# Reading the His-Gly-Pro loop: what a two-helix minibinder needs at this site

The residue to look at first on this target is a histidine. It sits in a loop between a glycine and a proline, and its ring can both pack against other side chains and take part in hydrogen bonds. The target is a TIGR01244 family protein from Alphaproteobacteria, and the stretch used here may be only one domain of it.

Target sequence: MADIRQVSERFWVAPQIQLQDFPQLATQGFQHIINNRPDGESPDQPTSAASAAAAQAAGMTYLHAPFVGHPTADAVRAVLNASGKTLAYCRSGTRSVTAWAMSEASQGEEAQFIVEAASDAGYNLASMSNLLKQLGAK

The binder is an 84-residue minibinder that meets the target with two helices.

Starting binder sequence: QRPLTPEERDFMIFMEVLLESLERRTAEAPEEEVRRRFEELGRALREEFERYFGGRAEDVWERLEERFERRRRRYLERHRRRRQ

Computed backbone of the complex, before any changes:
Amino acid sequence: MADIRQVSERFWVAPQIQLQDFPQLATQGFQHIINNRPDGESPDQPTSAASAAAAQAAGMTYLHAPFVGHPTADAVRAVLNASGKTLAYCRSGTRSVTAWAMSEASQGEEAQFIVEAASDAGYNLASMSNLLKQLGAK
Amino acid sequence: QRPLTPEERDFMIFMEVLLESLERRTAEAPEEEVRRRFEELGRALREEFERYFGGRAEDVWERLEERFERRRRRYLERHRRRRQ
């Protein structure tokens, strides 16, 4: 099982999820899966299509919202629209936590709280504090 | 003219997200505040571009800057009309 890390009451991030791990995520109560990783970054990476099938067979929704460097509007919207226990993943989790942080900022959360929550989960977003404020964070 | 890499394309889209947020948040603001916020956003975008690309892709920065300024100008024109 990939090392999943909580960033808010309902939102977790993780490195790459393997196909065989989706049933366990469902038993942990996850309702929504967001994949932020473009297909083809690694030769042994599960495809989005295979991951969608595995997540859906386990009873979870699945959304592919990939980006490479910086979150797109679709990736931020995917976080905003997820209204239950949610796991987002990419290669290391960094892209996923960044999209989550932008979603929190757009809703007016304090930049310090966003960066601290990410840090507690093992992700350093300190350099983004000013951009989060420009997006709407306090 | 070279095509954008995926990283460069995503940065341009990222800029559009930030611009949309700024426009929403300044709809009722005085023009002086709108101008200040565009200046702050421009600096923040430059800092993140520099951090991520490390001085590479300056031709892309020039393209981004032109797009940023065009959108700023059009928004300020619309904002003035709404408040007059």
């Amino acid at each position: 099982m990939a090392d999943i890390r909580q960033v808010s009451e309902r939102f977790w991030v993780a490195p790459q999820i393997q196909l065989q791990d989706f049933p366990q995520l469902a038993t942990q109560g996850f309702q929504h899966i967001i994949n932020n990783r473009p297909d083809g970054e690694s030769p042994d990476q599960p495809t989005s299509a295979a991951s969608a099938a595995a997540a859906q067979a386990a009873g979870m929704t699945y959304l592919h919202a990939p980006f490479v460097g910086h979150p797109t509007a679709d990736a931020v919207r995917a976080v905003l629209n997820a209204s239950g226990k949610t796991l987002a993943y990419c290669r290391s989790g960094t892209r996923s936590v960044t999209a989550w942080a932008m979603s929190e900022a757009s809703q007016g959360e304090e930049a310090q709280f966003i960066v601290e929550a990410a840090s507690d989960a093992g992700y350093n977003l300190a350099s983004m504090s000013n951009l989060l404020k420009q997006l709407g964070a306090k | 003219q070279r095509p954008l890499t995926p990283e460069e394309r995503d940065f341009m889209i990222f800029m559009e997200v930030l611009l949309e947020s700024l426009e929403r948040r300044t709809a009722e603001a005085p023009e002086e505040e709108v101008r200040r916020r565009f200046e702050e956003l421009g600096r923040a975008l430059r800092e993140e571009f520099e951090r991520y690309f490390g001085g590479r892709a300056e031709d892309v920065w020039e393209r981004l800057e032109e797009r940023f300024e065009r959108r700023r100008r059009r928004y300020l024109e619309r904002h003035r009309r709404r408040r007059q």

Numbering runs along each chain as shown. The histidine is target His70, in the loop from Phe67 to Thr72. Next to it are the helix carrying Ala73, Val76 and Arg77, the helix carrying Met102, and a last stretch from Ser127 to Gly136. In the starting model, binder helix 1 ran from the loop (Asp10, Phe11) past His70 (Phe14) to target Leu135 (Leu18, Ser21, Arg25). Helix 2 added Ala44, Glu48 and Tyr52.

Nothing here was measured in a lab: the structures were computed, and each effect was called from how a structure prediction model scored the interface. Each variant carried one mutation on the parent, the best design so far, and a mutation was kept only if predicted to improve on it.

## Helix 1 from His70 to Leu135, and the edge of helix 2

Within the binder, the Phe14Ile change was predicted to decrease affinity for the target sharply. In the parent, Phe14 packed on target His70, Pro71, Met102 and Leu131. With isoleucine the model settled on no reliable pose, so there are no new contacts to read. The likely problem is the loss of the flat aromatic ring.

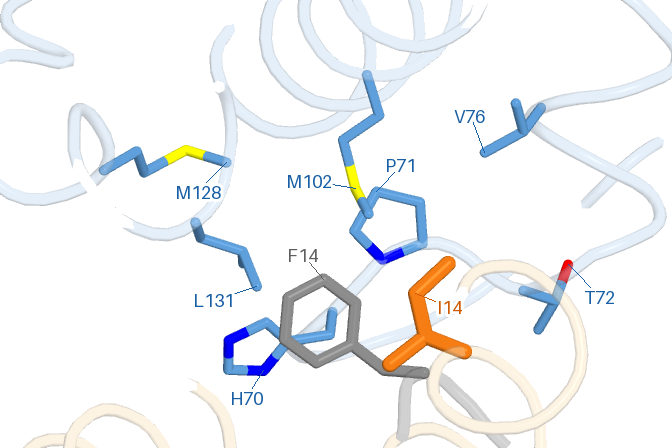
Close-up of Phe14Ile, with the old side chain in gray, the new one in orange and target residues including His70, Pro71, Met102 and Leu131 in blue. These views use one predicted model apiece and draw its polar contacts as dashes; the text counts only contacts that most of the models share.

Applied to the same parent, Arg37Glu was predicted to be detrimental to binding the target. This helix 2 residue only grazed target Gln134, before and after. Elsewhere, binder Arg25 lost its contact with target Gly136. The mutation reverses a charge, but these contacts don't really explain the drop.

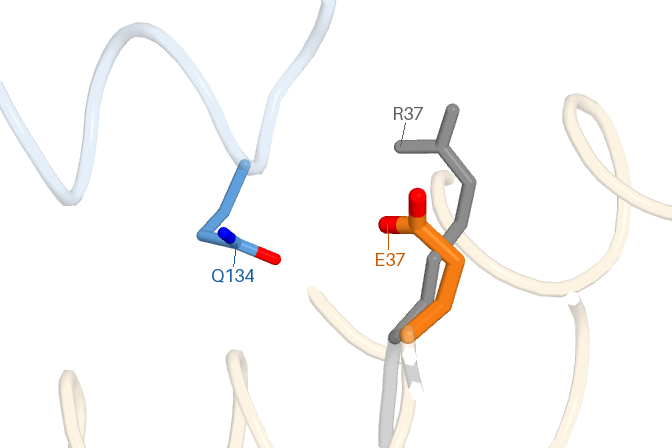
Close-up of Arg37Glu beside target Gln134.

Predicted binding of the target after Val17Tyr improved by a large margin. Val17, on helix 1, had touched only target Ala73. Tyr17 kept that contact and added Val76, Met102 and Leu135. A plausible reason is size: the larger side chain covers more of this mostly nonpolar patch. The mutation was kept, so the parent now carried Tyr17.

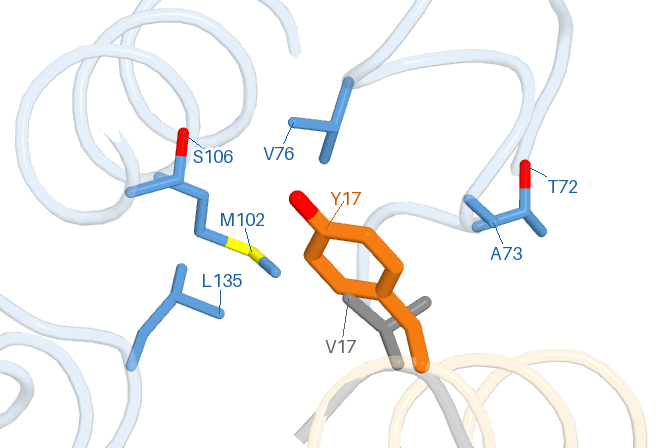
Close-up of Val17Tyr with target residues including Ala73, Val76, Met102 and Leu135.

Leu18Phe is worth a look, because it was predicted to improve binding to the target, by a plain margin. Leu18 had packed on target Leu135 alone; Phe18 reached Met102, Leu131, Gln134 and Leu135. Binder Glu20 also gained a salt bridge with target Arg77, while Pro6 lost its packing on Val68 and Ser21 its hydrogen bond to the backbone of Leu135. The broader nonpolar contact probably outweighed those losses. Phe18 joined Tyr17 in the parent.

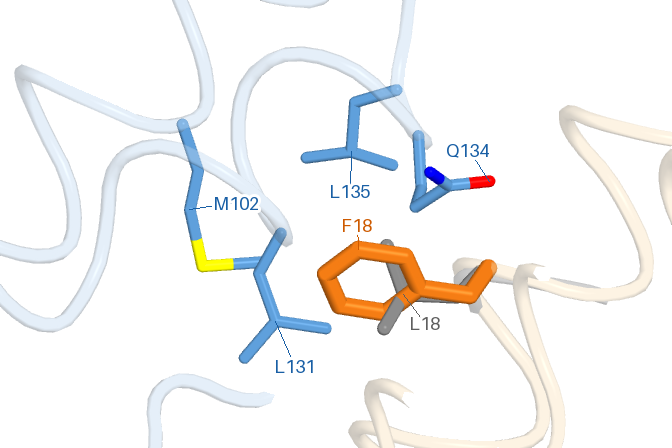
Close-up of Leu18Phe with target Met102, Leu131, Gln134 and Leu135.

## The Val68 loop, the Ala73 helix and Tyr52

Quick pass on Asp10Gly: predicted to hurt binding. In the parent, Asp10 packed on target Phe67 and Thr72, and its side chain hydrogen-bonded to the backbone of Val68. Glycine left only slight contact with Val68 and His70. Having no side chain, it can't replace that hydrogen bond, which probably accounts for much of the loss. The Glu20 salt bridge also went, though binder Arg51 gained a hydrogen bond to target Ser127.

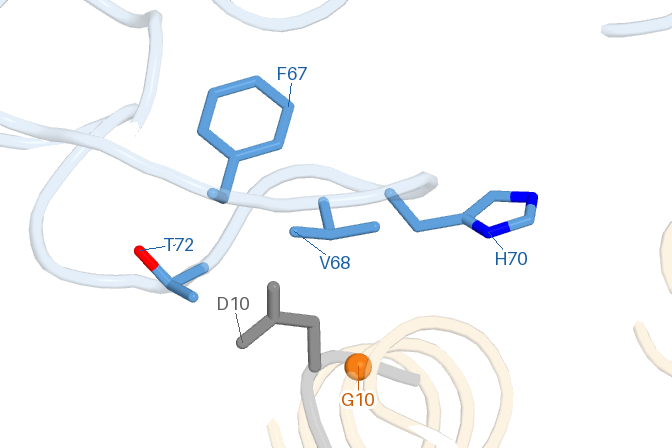
Close-up of Asp10Gly with target Phe67, Val68, His70 and Thr72.

Within the binder, the Tyr17Ala change was predicted to decrease affinity for the target. The parent's contacts with Ala73, Val76, Met102 and Leu135 shrank to a light touch on Ala73 and Leu135. Alanine is probably too small to fill the space. Glu20 lost its salt bridge and Arg25 its packing on Leu135, while Ser21 regained its hydrogen bond to that residue's backbone.

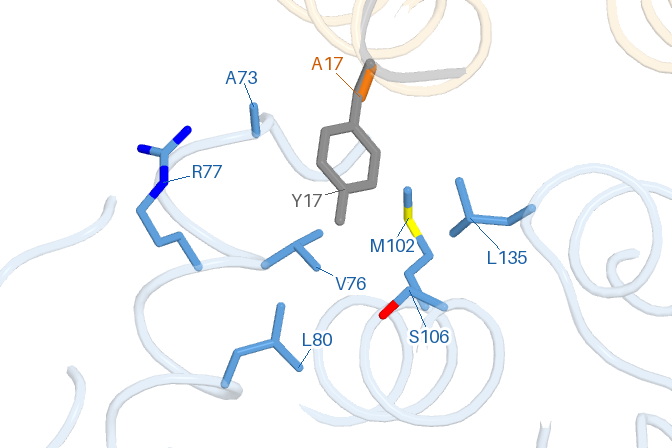
Close-up of Tyr17Ala with target residues including Ala73, Val76, Met102 and Leu135.

Applied to this parent, Tyr52Trp was predicted to be neutral for binding the target. Tyr52, on helix 2, packed on target Gly69 and His70, and tryptophan packed on the same pair. One aromatic side chain seems to have stood in for another.

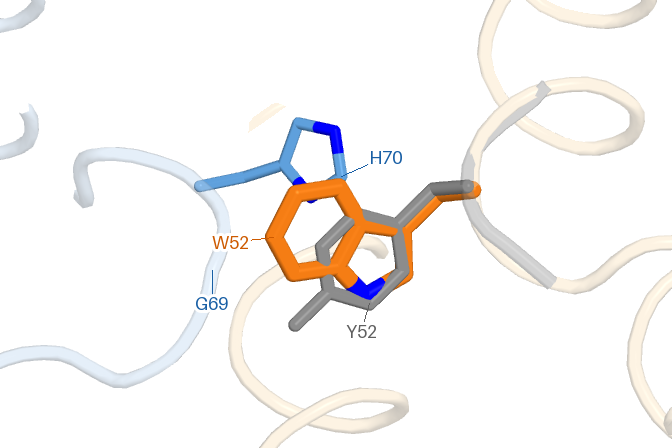
Close-up of Tyr52Trp with target Gly69 and His70.

Predicted binding of the target after Pro6Val remained comparable. Pro6, near the start of helix 1, made only slight contact with target Val68, whereas valine packed against it. Ser21 also regained its hydrogen bond to the Leu135 backbone. Neither gain moved the prediction, so this edge of the interface appears to matter little.

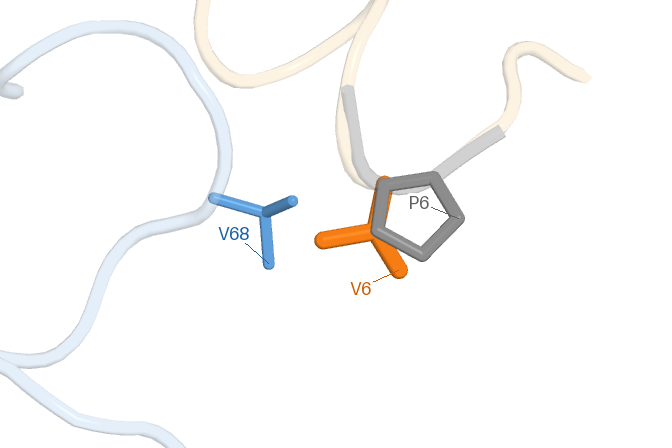
Close-up of Pro6Val beside target Val68.

## Helix 2, and helix 1 against His70

Glu40Pro is worth a look, because it was predicted to impair binding to the target severely. Glu40 merely brushed target Gln134, so little direct contact was at stake. The variant gave no pose worth trusting. Proline fits poorly inside a helix, so the likelier damage is to helix 2 itself.

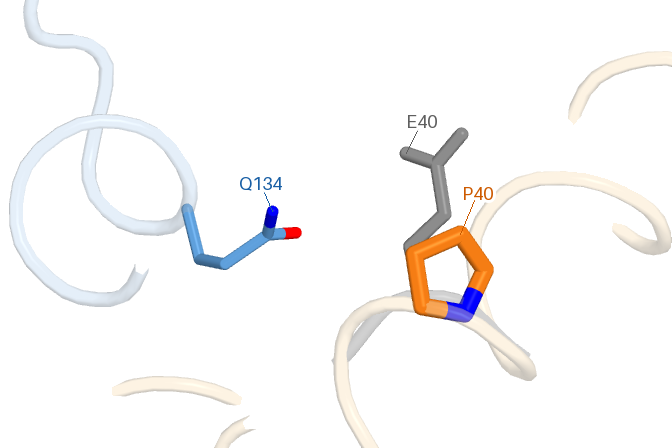
Close-up of Glu40Pro, with the variant laid onto the earlier design's pose, beside target Gln134.

Quick pass on Phe11His: predicted to hurt binding badly. Phe11 packed on target His70. The new histidine packed on both Gly69 and His70, and even hydrogen-bonded to His70, while Arg51 gained contact with Ser127. On contacts alone this looks like a gain, so they don't explain the result. One possible reason is that a polar ring is a poor substitute for a greasy one here.

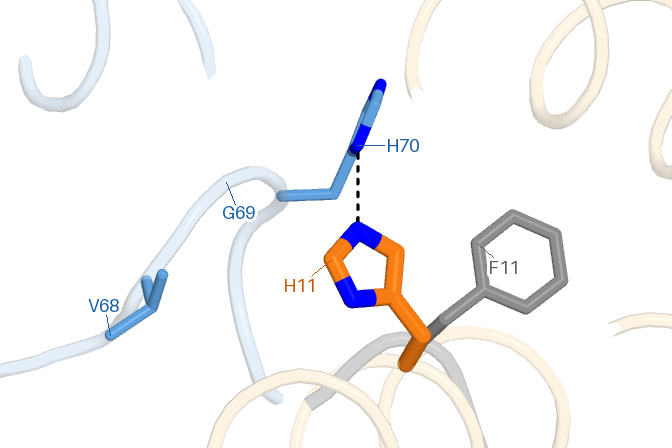
Close-up of Phe11His with target Val68, Gly69 and His70.

Within the binder, the Phe14Tyr change was not predicted to alter affinity for the target. Tyrosine still packed on His70, Pro71 and Met102 but lost Leu131; Ser21 regained its hydrogen bond to the Leu135 backbone. Unlike isoleucine, tyrosine keeps the aromatic ring, which may be why the position tolerated it.

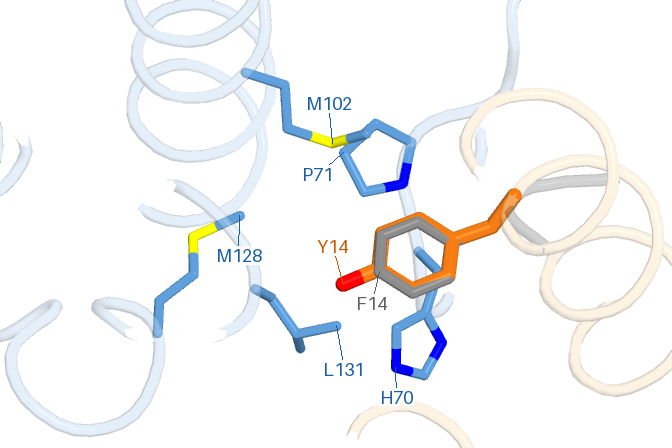
Close-up of Phe14Tyr with target residues including His70, Pro71, Met102 and Leu131.

Applied to this parent, Glu47Gln was predicted to be neutral for binding the target. Glu47, on helix 2, had only a marginal contact with target Asn130, and glutamine held no lasting one. With so little contact to lose, removing the charge seems to have cost nothing.

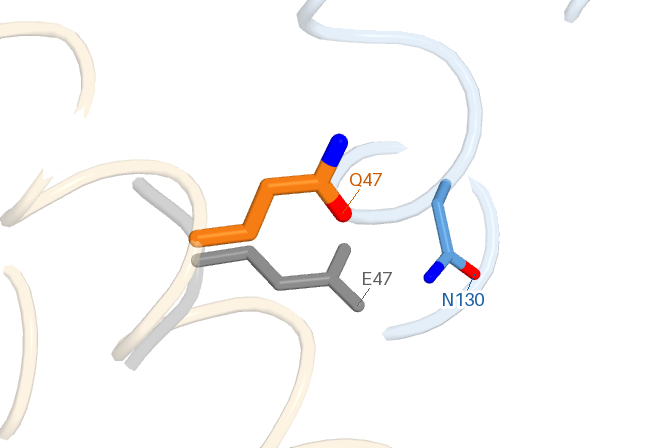
Close-up of Glu47Gln beside target Asn130.

Predicted binding of the target after Tyr52Phe remained comparable. Phenylalanine kept the packing on Gly69 and His70, and Pro6 regained contact with Val68. The tyrosine's hydroxyl therefore looks dispensable.

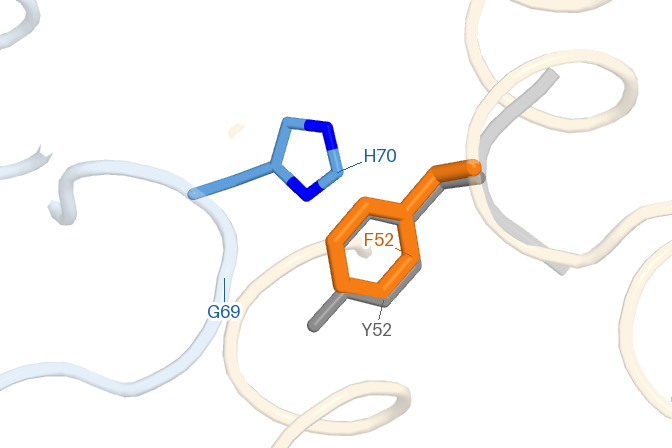
Close-up of Tyr52Phe with target Gly69 and His70.

Phe11Gln is worth a look, because it was predicted to impair binding to the target severely. Glutamine swapped the packing on His70 for a hydrogen bond to it. Binder Phe49 moved into contact with His70, but Asp10 lost Thr72 and Glu20 lost its salt bridge. As with histidine here, a hydrogen bond did not make up for replacing a nonpolar ring with a polar side chain.

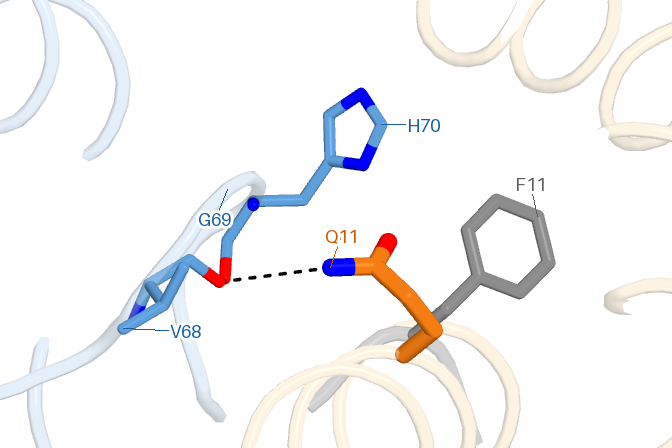
Close-up of Phe11Gln with target Val68, Gly69 and His70.

## Acidic positions on helix 1, and the Leu135 end

Quick pass on Asp10Trp: predicted to hurt binding badly. The parent's Asp10 held the Val68 backbone and packed on Phe67 and Thr72. With tryptophan, no dependable pose emerged. The acid was lost, as with glycine, and this time a bulky ring took its place, which may be why the predicted damage was greater.

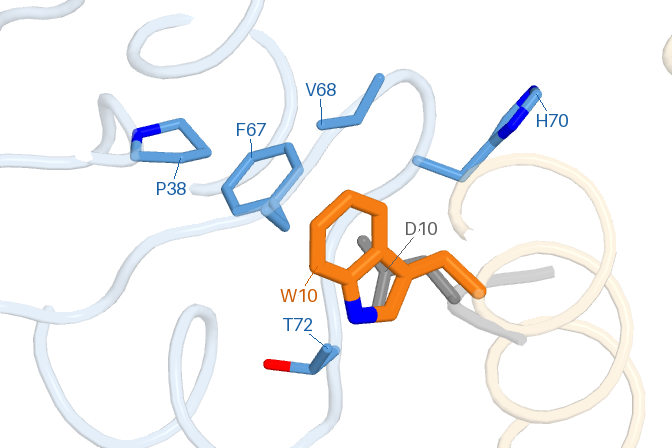
Close-up of Asp10Trp with target residues including Phe67, Val68, His70 and Thr72.

Within the binder, the Glu20Asp change was not predicted to alter affinity for the target. The salt bridge with Arg77 disappeared, probably because aspartate is shorter, and nothing steady replaced it. Pro6 regained its packing on Val68. The salt bridge looks like an extra, not a support.

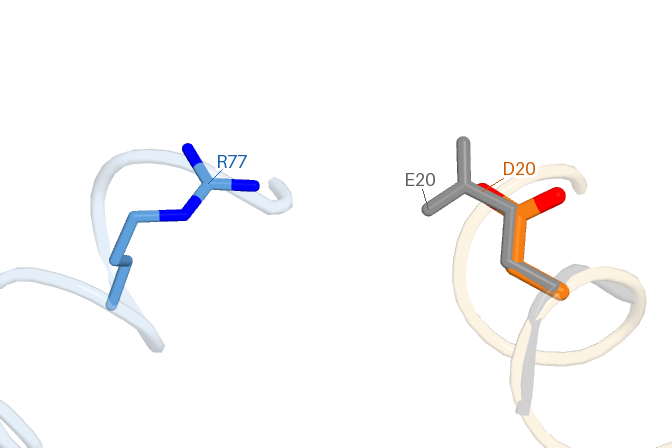
Close-up of Glu20Asp beside target Arg77.

Applied to this parent, Tyr17Leu was predicted to be neutral for binding the target. Leucine kept Ala73 and Leu135 but gave up Val76 and Met102. Glu20 and Arg25 lost the same contacts as with alanine, and Ser21 again bonded to the Leu135 backbone. Leucine is larger than alanine, and that bulk may be enough without a ring.

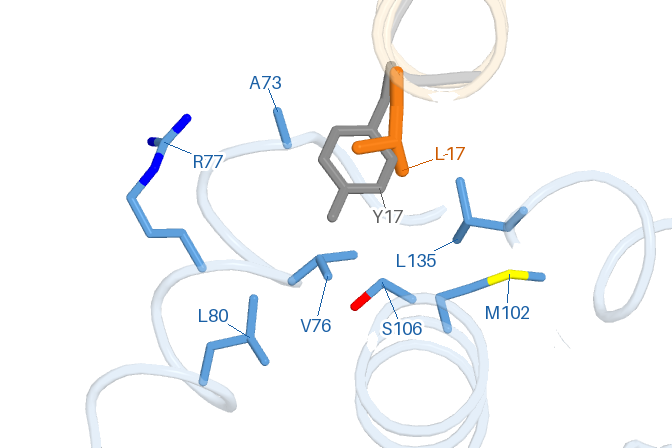
Close-up of Tyr17Leu with target residues including Ala73, Val76, Met102 and Leu135.

Predicted binding of the target after Glu7Asp remained comparable. Both side chains packed on target Val68, and both are acidic. Asp10 lost its contact with Thr72 and Glu20 its salt bridge, without visible cost.

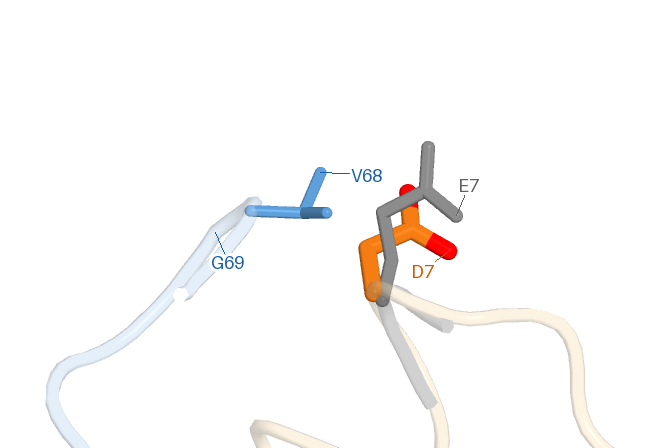
Close-up of Glu7Asp with target Val68 and Gly69.

Phe18Gln is worth a look, because it was predicted to impair binding to the target severely. Phe18 had packed on Met102, Leu131, Gln134 and Leu135; with glutamine the model found no convincing pose. A polar side chain probably suits this largely nonpolar surface badly.

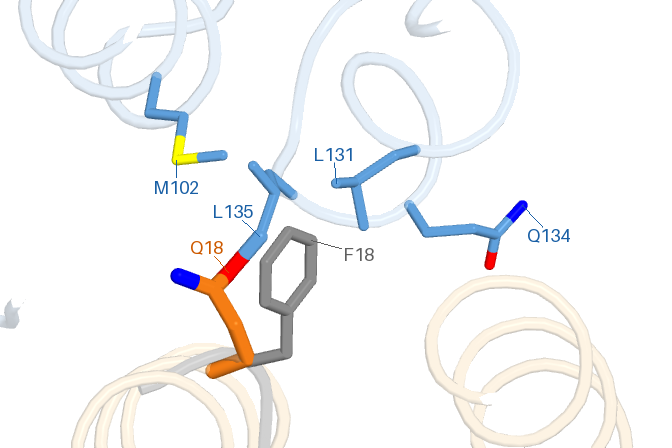
Close-up of Phe18Gln with target Met102, Leu131, Gln134 and Leu135.

## The final design and what this target wants

The best design was the starting binder plus Val17Tyr and Leu18Phe, predicted to bind far better than the start, with a confidently modelled interface.

Final binder sequence: QRPLTPEERDFMIFMEYFLESLERRTAEAPEEEVRRRFEELGRALREEFERYFGGRAEDVWERLEERFERRRRRYLERHRRRRQ

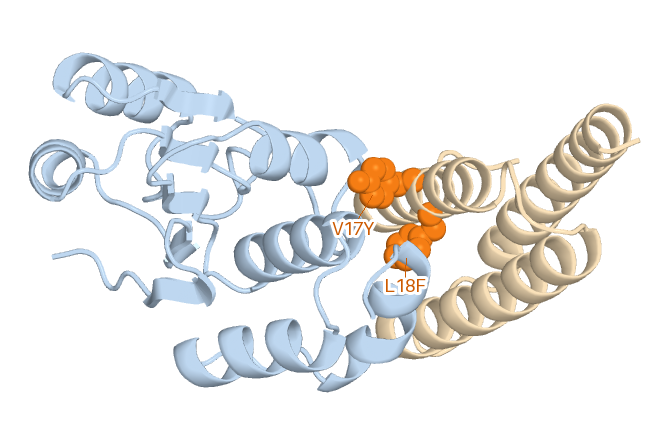
The whole final complex, with the target in pale blue, the binder in pale orange and the side chains that differ from the start as orange spheres.

The predictions favor a nonpolar face on helix 1. Position 14 wants an aromatic ring against His70, Pro71 and Met102: tyrosine matched phenylalanine, and isoleucine failed. Position 11 wants phenylalanine on His70, and polar replacements should be avoided even when they gain a hydrogen bond. Position 17 wants bulk against Ala73 and Leu135; tyrosine and leucine scored alike, while alanine fell short. Position 18 favors phenylalanine over leucine, and glutamine should be avoided.

Asp10 is the polar exception. Its bond to the Val68 backbone went with both replacements, and both were predicted to be worse. On helix 2, position 52 accepted any of the three aromatics tried against Gly69 and His70, and proline should stay out of the middle of the helix. Arg37 is best left alone, though the reason is unclear.

The mutations tried at positions 6, 7, 20 and 47 made no clear difference, so effort is better spent on the central nonpolar patch. All of this is what the model favors; whether any of these designs really binds is unknown.